# Fitting a helical minibinder to shikimate kinase

The starting design is a helical minibinder of 74 residues, and the prediction cannot settle on where it sits against its target. That target is a bacterial shikimate kinase, an enzyme in the pathway that makes aromatic amino acids. All the structures and outcomes here are computed, and none comes from an experiment.

Target sequence: MAETMNIVLVGFMASGKSTVGKALADRLGWQFVDCDELVVGKAGRSIPEIFAGDGEEVFRDLETAVLDELQGRQGTVIATGGGIVTREANWELMRRLGPVVFLRTAPEILRQRLLAASGRPLADGMDWEAILLRYRQRLPAYERADVTVDIEDEPPAMIVERICTLLAGEVDRERDD

Starting binder sequence: SADEEAAEIFLRLMEGDPEAMKEAEKLEDDPAEALLDKLFAYMDSLSAAGPQRRRARRILRQLRRMFRRRFRRR

The predicted pose of the binder on its target:
């Protein structure tokens, strides 16, 4: 991996962005940052407080501001919120940081992860249908990523190795040409 | 407004206020839908699985079960 780059992780909720991101940073000897934590630090308020008081649009403004403040960083894996991909300005900022990696979670795995901590799978079709609709609506935005990694029911370490393999090819093309 | 009513209850639910779920049950259709939308947007905004996302997911599941009859009519 190029030491002068970062890696940005995008993906829908429950895709493992923070878990995979921490493991990837450890694997590379890089730092890990979480955009949500940076937003909290910048706003001086919790994310529920931001949503309640100022709304989703202000939260998106804070996400963009955090991405802007990250410019110039190196050797960092950056985990992002699921909705960061919906704003065009964020794409330019993310790509300046480094390769953008989409952690693509198959709907069945997404369903299992969202329901595992809360009880039985999926007598509750209405809740799942709303989540799946939102996922489908977001998917074209996520697919703009430089690299897509399909998430299977596997340990984070295996996902990290696939990310590293795919990015080694991507980095070589961008770095030398 | 429906958005303001939803925002108040959303924050109280996330803070663990024991009365907030009872008040959510009394919401009219517009603020109930706004509350569900706010919970989805919040969960979707988070980069990490953690206590707050798990709490929001449990709340969302409870609210959708509670509101089921209202939204099945559509």
């Amino acid at each position: 991996m190029a030491e002068t780059m970062n890696i940005v992780l995008v993906g829908f909720m429950a895709s493992g962005k923070s878990t995979v991101g921490k493991a990837l940073a450890d694997r590379l000897g890089w730092q890990f940052v979480d955009c949500d934590e940076l937003v909290v630090g910048k706003a001086g308020r919790s994310i529920p407080e931001i949503f309640a008081g100022d709304g989703e649009e202000v939260f998106r403004d804070l996400e963009t501001a955090v991405l802007d403040e990250l410019q110039g960083r190196q050797g960092t894996v950056i985990a992002t919120g699921g909705g960061i991909v919906t704003r065009e300005a964020n794409w330019e900022l993310m790509r300046r940081l480094g390769p953008v990696v989409f952690l693509r979670t198959a709907p069945e795995i997404l369903r299992q992860r969202l329901l595992a901590a809360s009880g039985r799978p999926l007598a509750d079709g209405m809740d799942w249908e709303a989540i799946l609709l939102r996922y489908r609506q977001r998917l074209p935005a996520y697919e703009r990523a430089d690299v897509t990694v399909d998430i299977e029911d596997e340990p984070p370490a295996m996902i990290v190795e696939r990310i590293c393999t795919l990015l080694a090819g991507e980095v070589d093309r961008e770095r030398d040409d | 407004s429906a958005d303001e009513e939803a925002a108040e209850i959303f924050l109280r639910l996330m803070e663990g206020d024991p009365e907030a779920m009872k008040e959510a049950e009394k919401l009219e259709d517009d603020p109930a839908e706004a509350l569900l939308d706010k919970l989805f947007a919040y969960m979707d905004s988070l980069s990490a699985a953690g206590p707050q996302r798990r709490r929001a997911r449990r709340i969302l599941r409870q609210l959708r079960r509670m509101f089921r009859r209202r939204f099945r009519r559509r």

Each round mutates the template, meaning the best design so far, and compares the result with it.

## Helix 4 and the loop before it

Round 1 tries R53F, which ranks better than the starting design. The binder now takes a defined position, with Phe53 on helix 4 resting against the target's Met13 and Leu114. There are no reliable earlier contacts to compare, but an aromatic ring plausibly suits these two greasy side chains better than a charged arginine does. This design becomes the template.

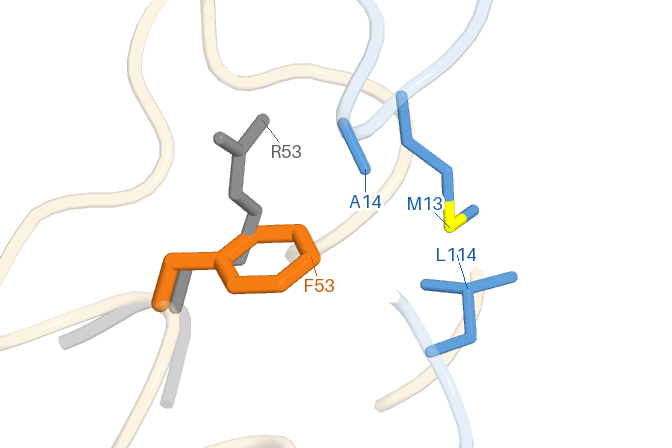
R53F beside the target's Met13, Ala14 and Leu114, with the old side chain in gray, the new one in orange and target residues in blue. Each close-up shows one of several predicted models, with close polar atoms joined by dashes; the text follows the consensus of the predictions, so the two can differ.

In round 2, A48S scores above the template and is kept. Ala48, in the binder loop between helices 3 and 4, grazes the target's Ser18, Asp34 and Asp36, and serine only grazes Ser18 and Asp36. A hydroxyl may be more at home than a methyl in such polar surroundings, though the contacts do not explain the gain.

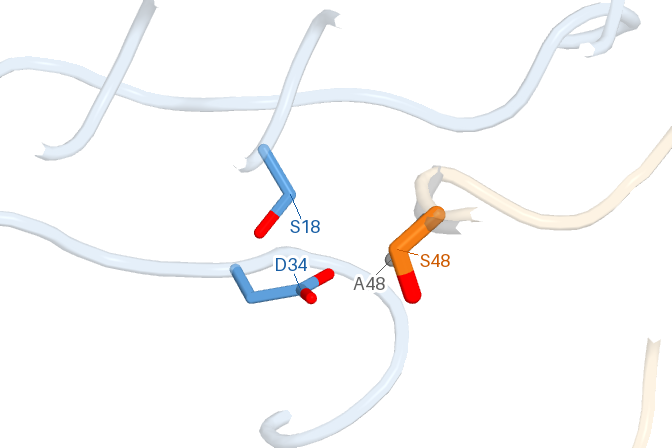
A48S with the target's Ser18 and Asp34.

Round 3 brings R57M, and the design ranks better. Arg57 on helix 4 only brushes the target's Arg113 and Leu114, whereas methionine settles against Ser118 and Ile131. A flexible, nonpolar chain seems a good match for the isoleucine. The binder's Phe53 and Arg54 also come to rest on target Ala117, while its Asp44 trades contact with target Met13 for a backbone-to-backbone hydrogen bond with Gly83. Met57 carries forward.

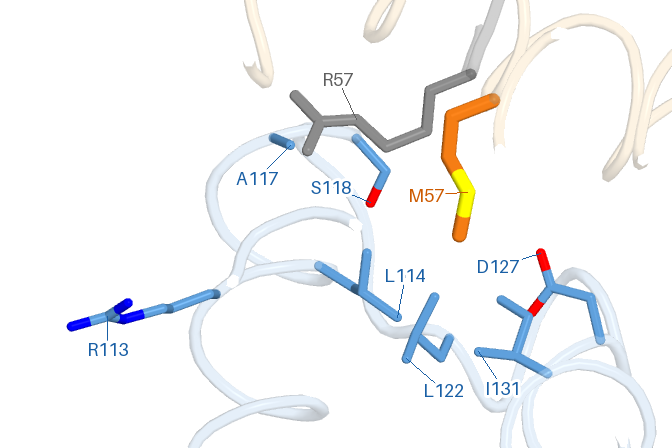
R57M among target residues including Arg113, Leu114, Ser118 and Ile131.

## Across the helices and the loop

A41T, in round 4, ranks about level with the template. Ala41 on helix 3 lies at the edge of contact with the target's Phe51, Glu56 and Arg60, and the larger threonine presses on Phe51 and Glu56. The binder's Ser45 gains a hydrogen bond to target Arg60, but its Arg61 draws near the like charge of target Arg120. These changes may offset one another, and the template keeps alanine.

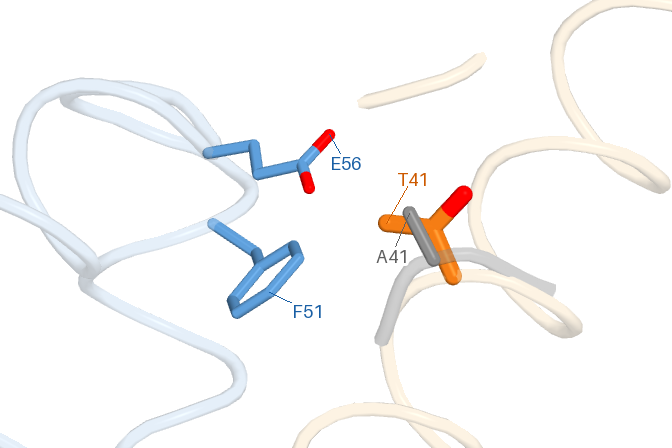
A41T with the target's Phe51 and Glu56.

Round 5 tests L60Y, which scores above the template. Leu60 on helix 4 has no lasting contact with the target, but tyrosine reaches the target's Ile131. The longer aromatic side chain probably covers more of the nonpolar patch that binder Met57 already uses. A salt bridge also appears between binder Arg61 and target Asp127. Tyr60 joins the template.

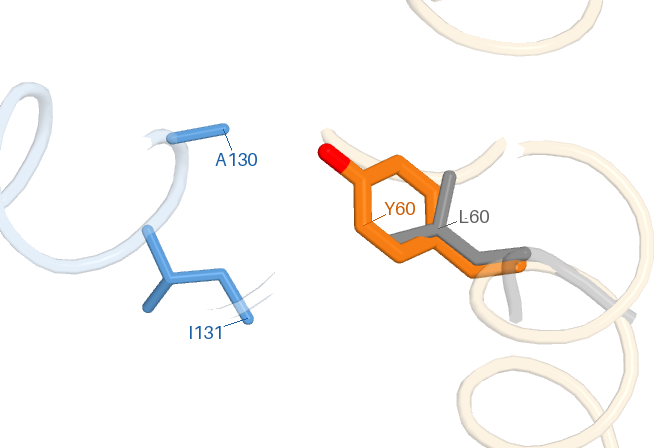
L60Y next to the target's Ala130 and Ile131.

With L46Y in round 6, the design ranks far worse. The backbone of Leu46 in the binder's loop hydrogen-bonds to target Lys17, while tyrosine leans on target Ile47 instead. Next door, binder Ser47 loses a hydrogen bond to target Asp36, and binder Phe40 leaves target Ile131. The bulky ring may unsettle the loop, even though the binder's Asp44 gains contact with target Gly82 and Gly83. Leucine stays.

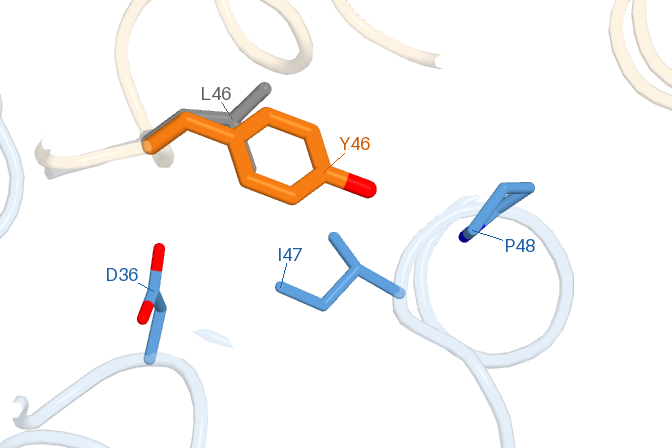
L46Y with the target's Asp36, Ile47 and Pro48.

Round 7 is R64S, and the ranking hardly moves. Arg64 on helix 4 lies against the target's Asp127, which the short serine can only skim. That contact appears to add little, and the mutation is not taken up.

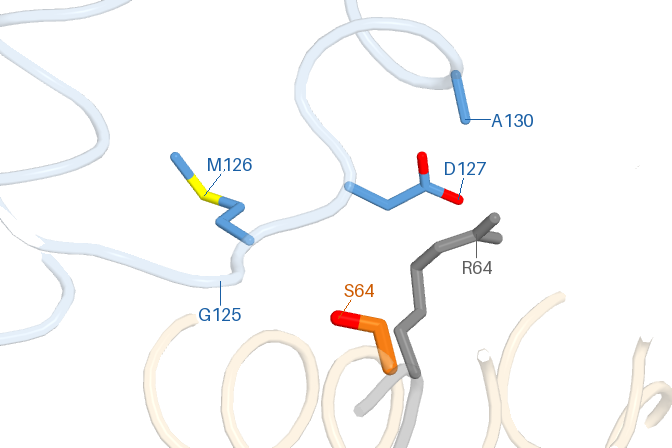
R64S near the target's Gly125, Met126, Asp127 and Ala130.

In round 8, M14L scores about the same as the template. Either side chain on helix 1 rests on the target's Pro48, so one nonpolar residue seems to stand in for the other. The hydrogen bonds from binder Leu46 to target Lys17 and from binder Ser47 to target Asp36 drop out here too, which suggests that their loss alone cannot explain round 6. The template retains Met14.

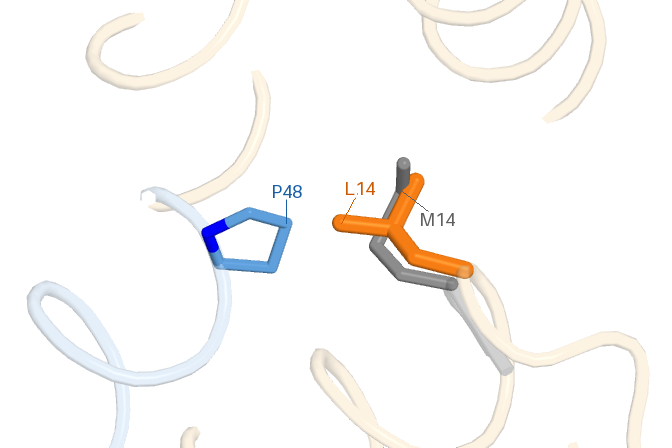
M14L beside the target's Pro48.

## Helix 3 and its neighbors

Round 9 combines S45G+A49D, and the pair ranks better. Ser45, at the end of helix 3, sits against the target's Phe51 and Phe59. Glycine instead makes light contact across the target's Asp36, Phe59, Arg60, Glu63, Gly81 and Gly82. In the binder's loop, Ala49 has no steady partner, while aspartate just reaches target Ala14 and Gly16.

Elsewhere, the binder's Phe10, Ala41 and Leu46 gain contact with target Ala52, Glu56 and Ile47 respectively, and its Phe53 and Met57 leave target Leu114. Removing a side chain may let the end of the helix nestle closer, but neither mutation is tested alone, so the credit cannot be divided. Both carry forward.

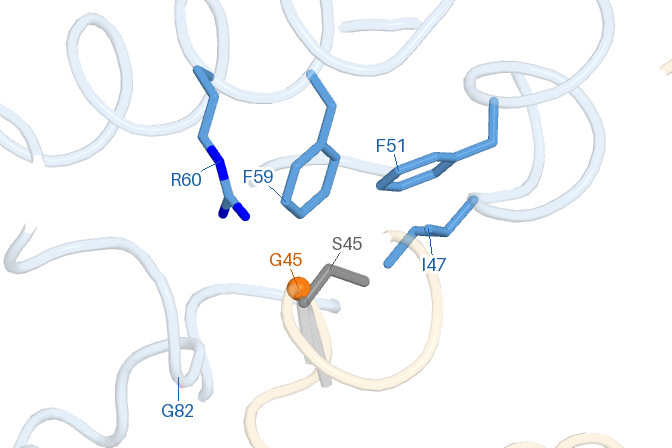
S45G among the target's Ile47, Phe51, Phe59, Arg60 and Gly82.

E8A+R64S, in round 10, ranks on a par with the template. Position 8 on helix 1 makes no lasting target contact as either glutamate or alanine. Binder Arg64 by now forms a salt bridge with target Asp127, and serine leaves only faint contact with Gly125 and Asp127. As in round 7, the arginine looks dispensable, perhaps because water competes for such charged pairs. Neither mutation is kept.

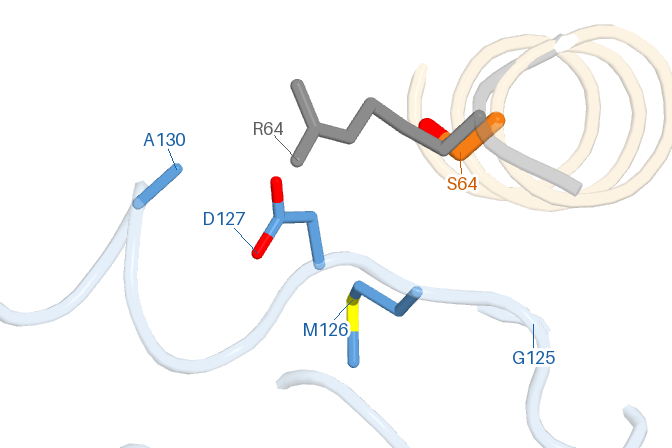
R64S with the target's Gly125, Met126, Asp127 and Ala130.

Round 11 tries F40L, which leaves the ranking essentially unchanged. Phe40 on helix 3 lies against the target's Phe12, Met13 and Arg134, whereas leucine meets Ile131. Meanwhile, binder Asp44 picks up a salt bridge with target Arg134. The new contacts may make up for those of the ring, and Phe40 remains in the template.

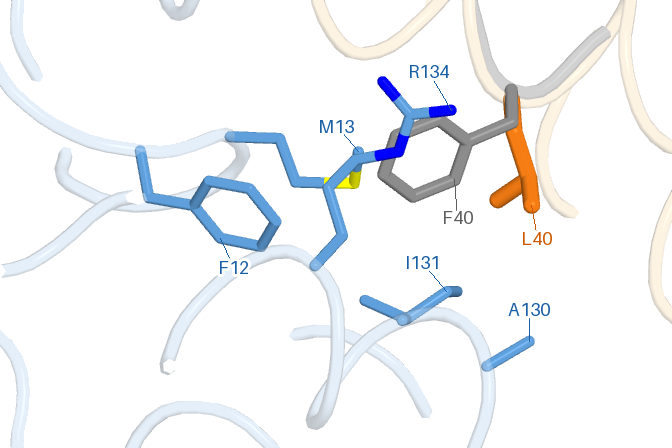
F40L among the target's Phe12, Met13, Ala130, Ile131 and Arg134.

In round 12, G45F scores far below the template. Where glycine lightly meets the surface, the ring pushes against the target's Phe51, Glu56, Phe59 and Arg60. The binder's Ala41 loses its hold on that same Phe51 and Glu56, and its Phe10 comes off target Ala52. The likely reading is that the ring acts as a wedge, making its own contacts at the expense of others. Glycine is retained.

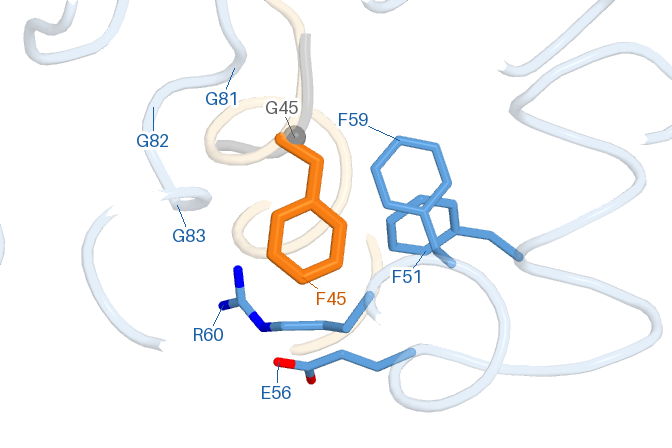
G45F with target residues including Phe51, Glu56, Phe59 and Arg60.

Round 13 introduces K38I, and the result ranks far worse. Lys38 on helix 3 donates a hydrogen bond to the backbone of target Phe51. The shorter, nonpolar isoleucine cannot do so and finds no stable contact. The salt bridge from binder Asp44 to target Arg60 also goes, as does the contact of binder Phe10 with target Ala52. Lysine may help pin this side of the interface in place, and it stays.

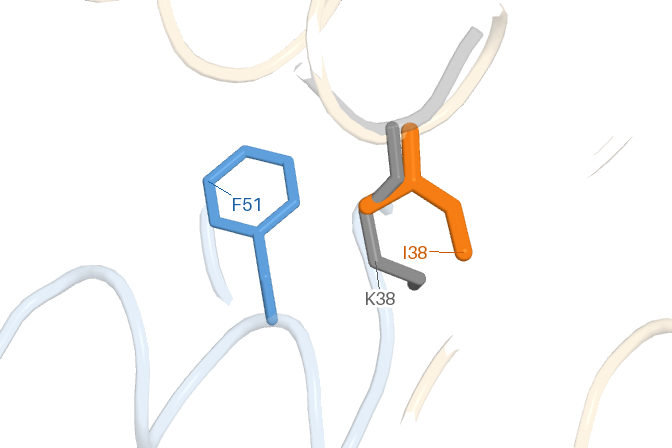
K38I beside the target's Phe51.

F40H+S47R, in round 14, scores far below the template, and the binder can no longer be placed with confidence. In the template, Phe40 covers the target's Phe12, Met13 and Arg134. Binder Ser47 tucks against target Ala79 and Thr80, hydrogen-bonds to Asp34 and Asp36, and pairs backbone to backbone with Ser18. Arginine may be too large for that niche despite its complementary charge, and histidine may be too polar to replace phenylalanine. Either or both could be responsible, and the pair is dropped.

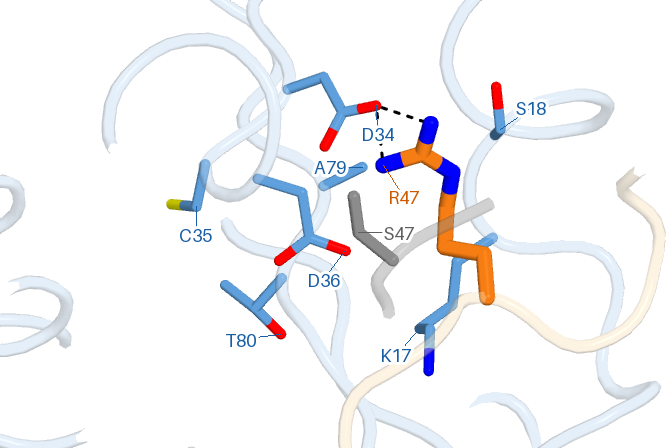
S47R among target residues including Ser18, Asp34, Asp36, Ala79 and Thr80.

## Helix 1 and helix 4

Round 15 makes the mutation D3E, which roughly ties with the template. Neither acid, near the start of helix 1, holds any contact with the target. Some distant contacts shift, including a new salt bridge from binder Arg61 to target Asp127, with no evident benefit. The template keeps Asp3.

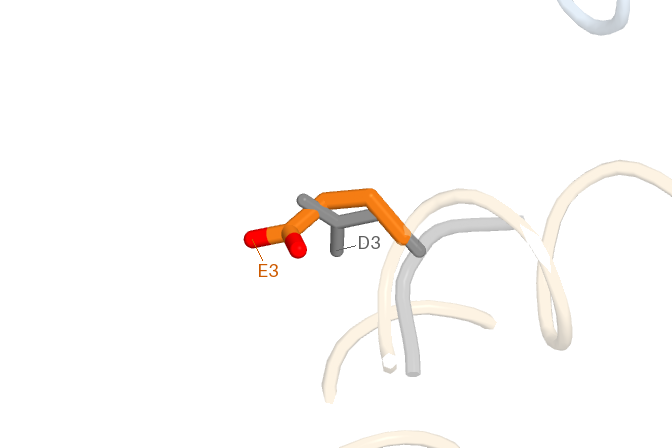
D3E, with no target residue close enough to be drawn.

In round 16, A7V ranks far worse. Both alanine and valine sit against the target's Ala52, but with valine the binder's Phe10 loses that partner. Binder Lys38 also loses its hydrogen bond to target Phe51, and binder Leu46 leaves target Ile47. There seems to be room for a methyl group here, while a branched side chain props the surfaces apart. Ala7 is retained.

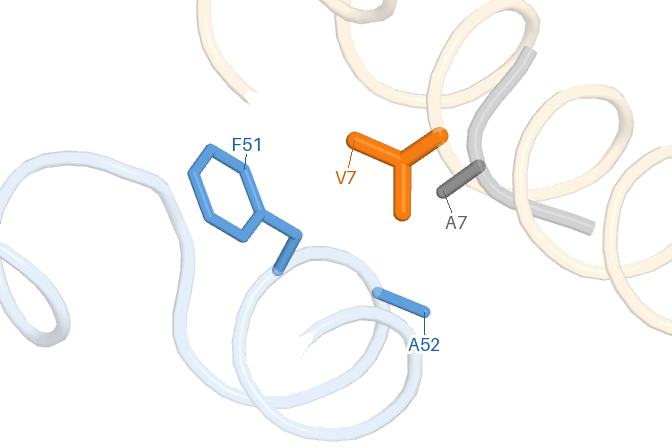
A7V next to the target's Phe51 and Ala52.

F10Q, in round 17, scores far below the template. Phe10 on helix 1 spreads over the target's Pro48, Phe51 and Ala52, while glutamine merely brushes the last two. The hydrogen bond from binder Lys38 to target Phe51 disappears as well. A polar amide is probably a poor cover for this nonpolar patch, and phenylalanine stays.

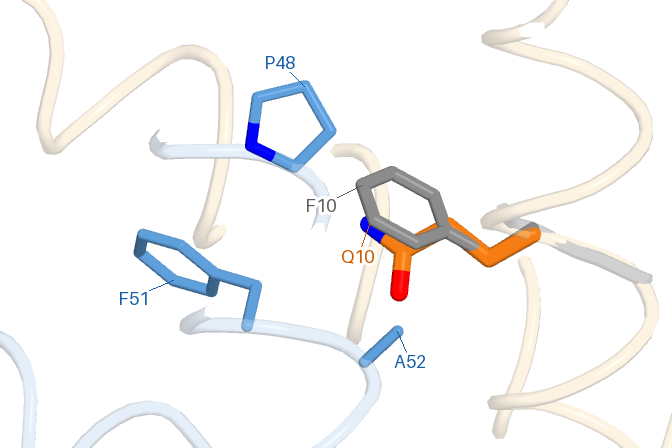
F10Q with the target's Pro48, Phe51 and Ala52.

Round 18 tests M57F, which ranks about even with the template. Met57 on helix 4 contacts the target's Ala117, Ser118 and Ile131, and phenylalanine keeps the last two while exchanging Ala117 for Leu114. The site appears to accept either a flexible or an aromatic nonpolar side chain. The template keeps methionine.

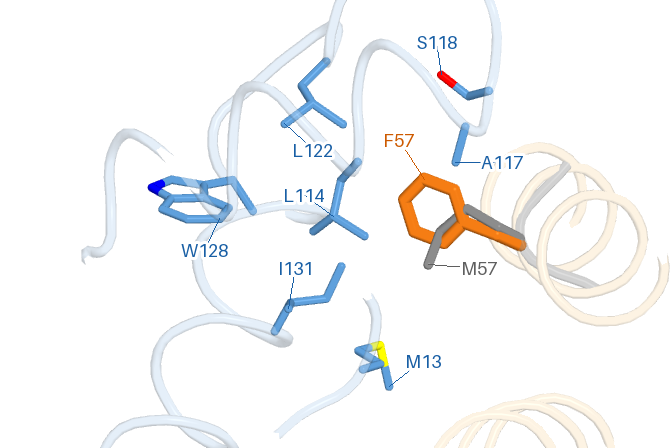
M57F among target residues including Leu114, Ala117, Ser118 and Ile131.

## The whole interface

The best design overall is the template from round 9, carrying S45G+A48S+A49D+R53F+R57M+L60Y. It ranks far better than the starting design, and its interface is predicted with confidence.

Final binder sequence: SADEEAAEIFLRLMEGDPEAMKEAEKLEDDPAEALLDKLFAYMDGLSSDGPQFRRAMRIYRQLRRMFRRRFRRR

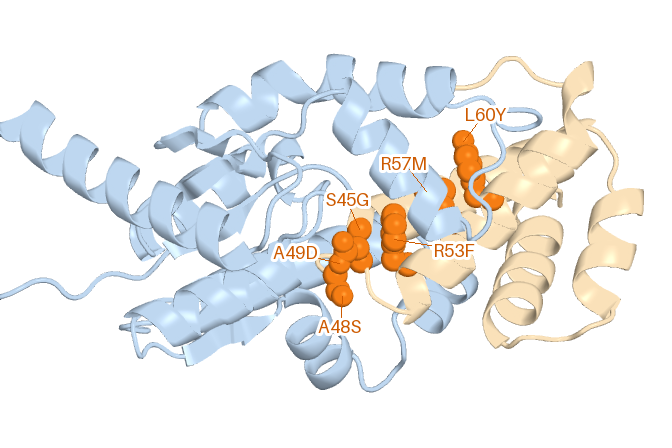
The final complex, with the target in pale blue, the binder in pale orange and the side chains that differ from the start as orange spheres.

On helix 4, the predictions favor large, mostly nonpolar side chains. Phe53 lies on the target's Met13 and Ala117, methionine or phenylalanine at 57 on its Ser118 and Ile131, and Tyr60 on its Met126 and Ile131. The salt bridge made by binder Arg64 seems optional.

Where helix 3 runs into the loop, they favor mainly small or polar residues. Binder Asp44 forms salt bridges with the target's Arg60 and Arg138 and backbone hydrogen bonds with Gly82 and Gly83, while binder Ser47 bonds to target Asp34 and Asp36. Both look central, though neither is mutated on its own. Serine is preferred to alanine at binder position 48, and Gly45 and Asp49 are favored as a pair.

Against the target helix bearing Pro48, Phe51 and Ala52, the favored binder has a small Ala7, an aromatic Phe10 and a Lys38 that reaches the target backbone. Binder positions 14 and 40 tolerate leucine, and 41 tolerates threonine. The predictions argue against aromatic bulk at 45 or 46, branching at 7, a polar replacement at 10, loss of the hydrogen bond donor at 38, and histidine at 40 together with arginine at 47.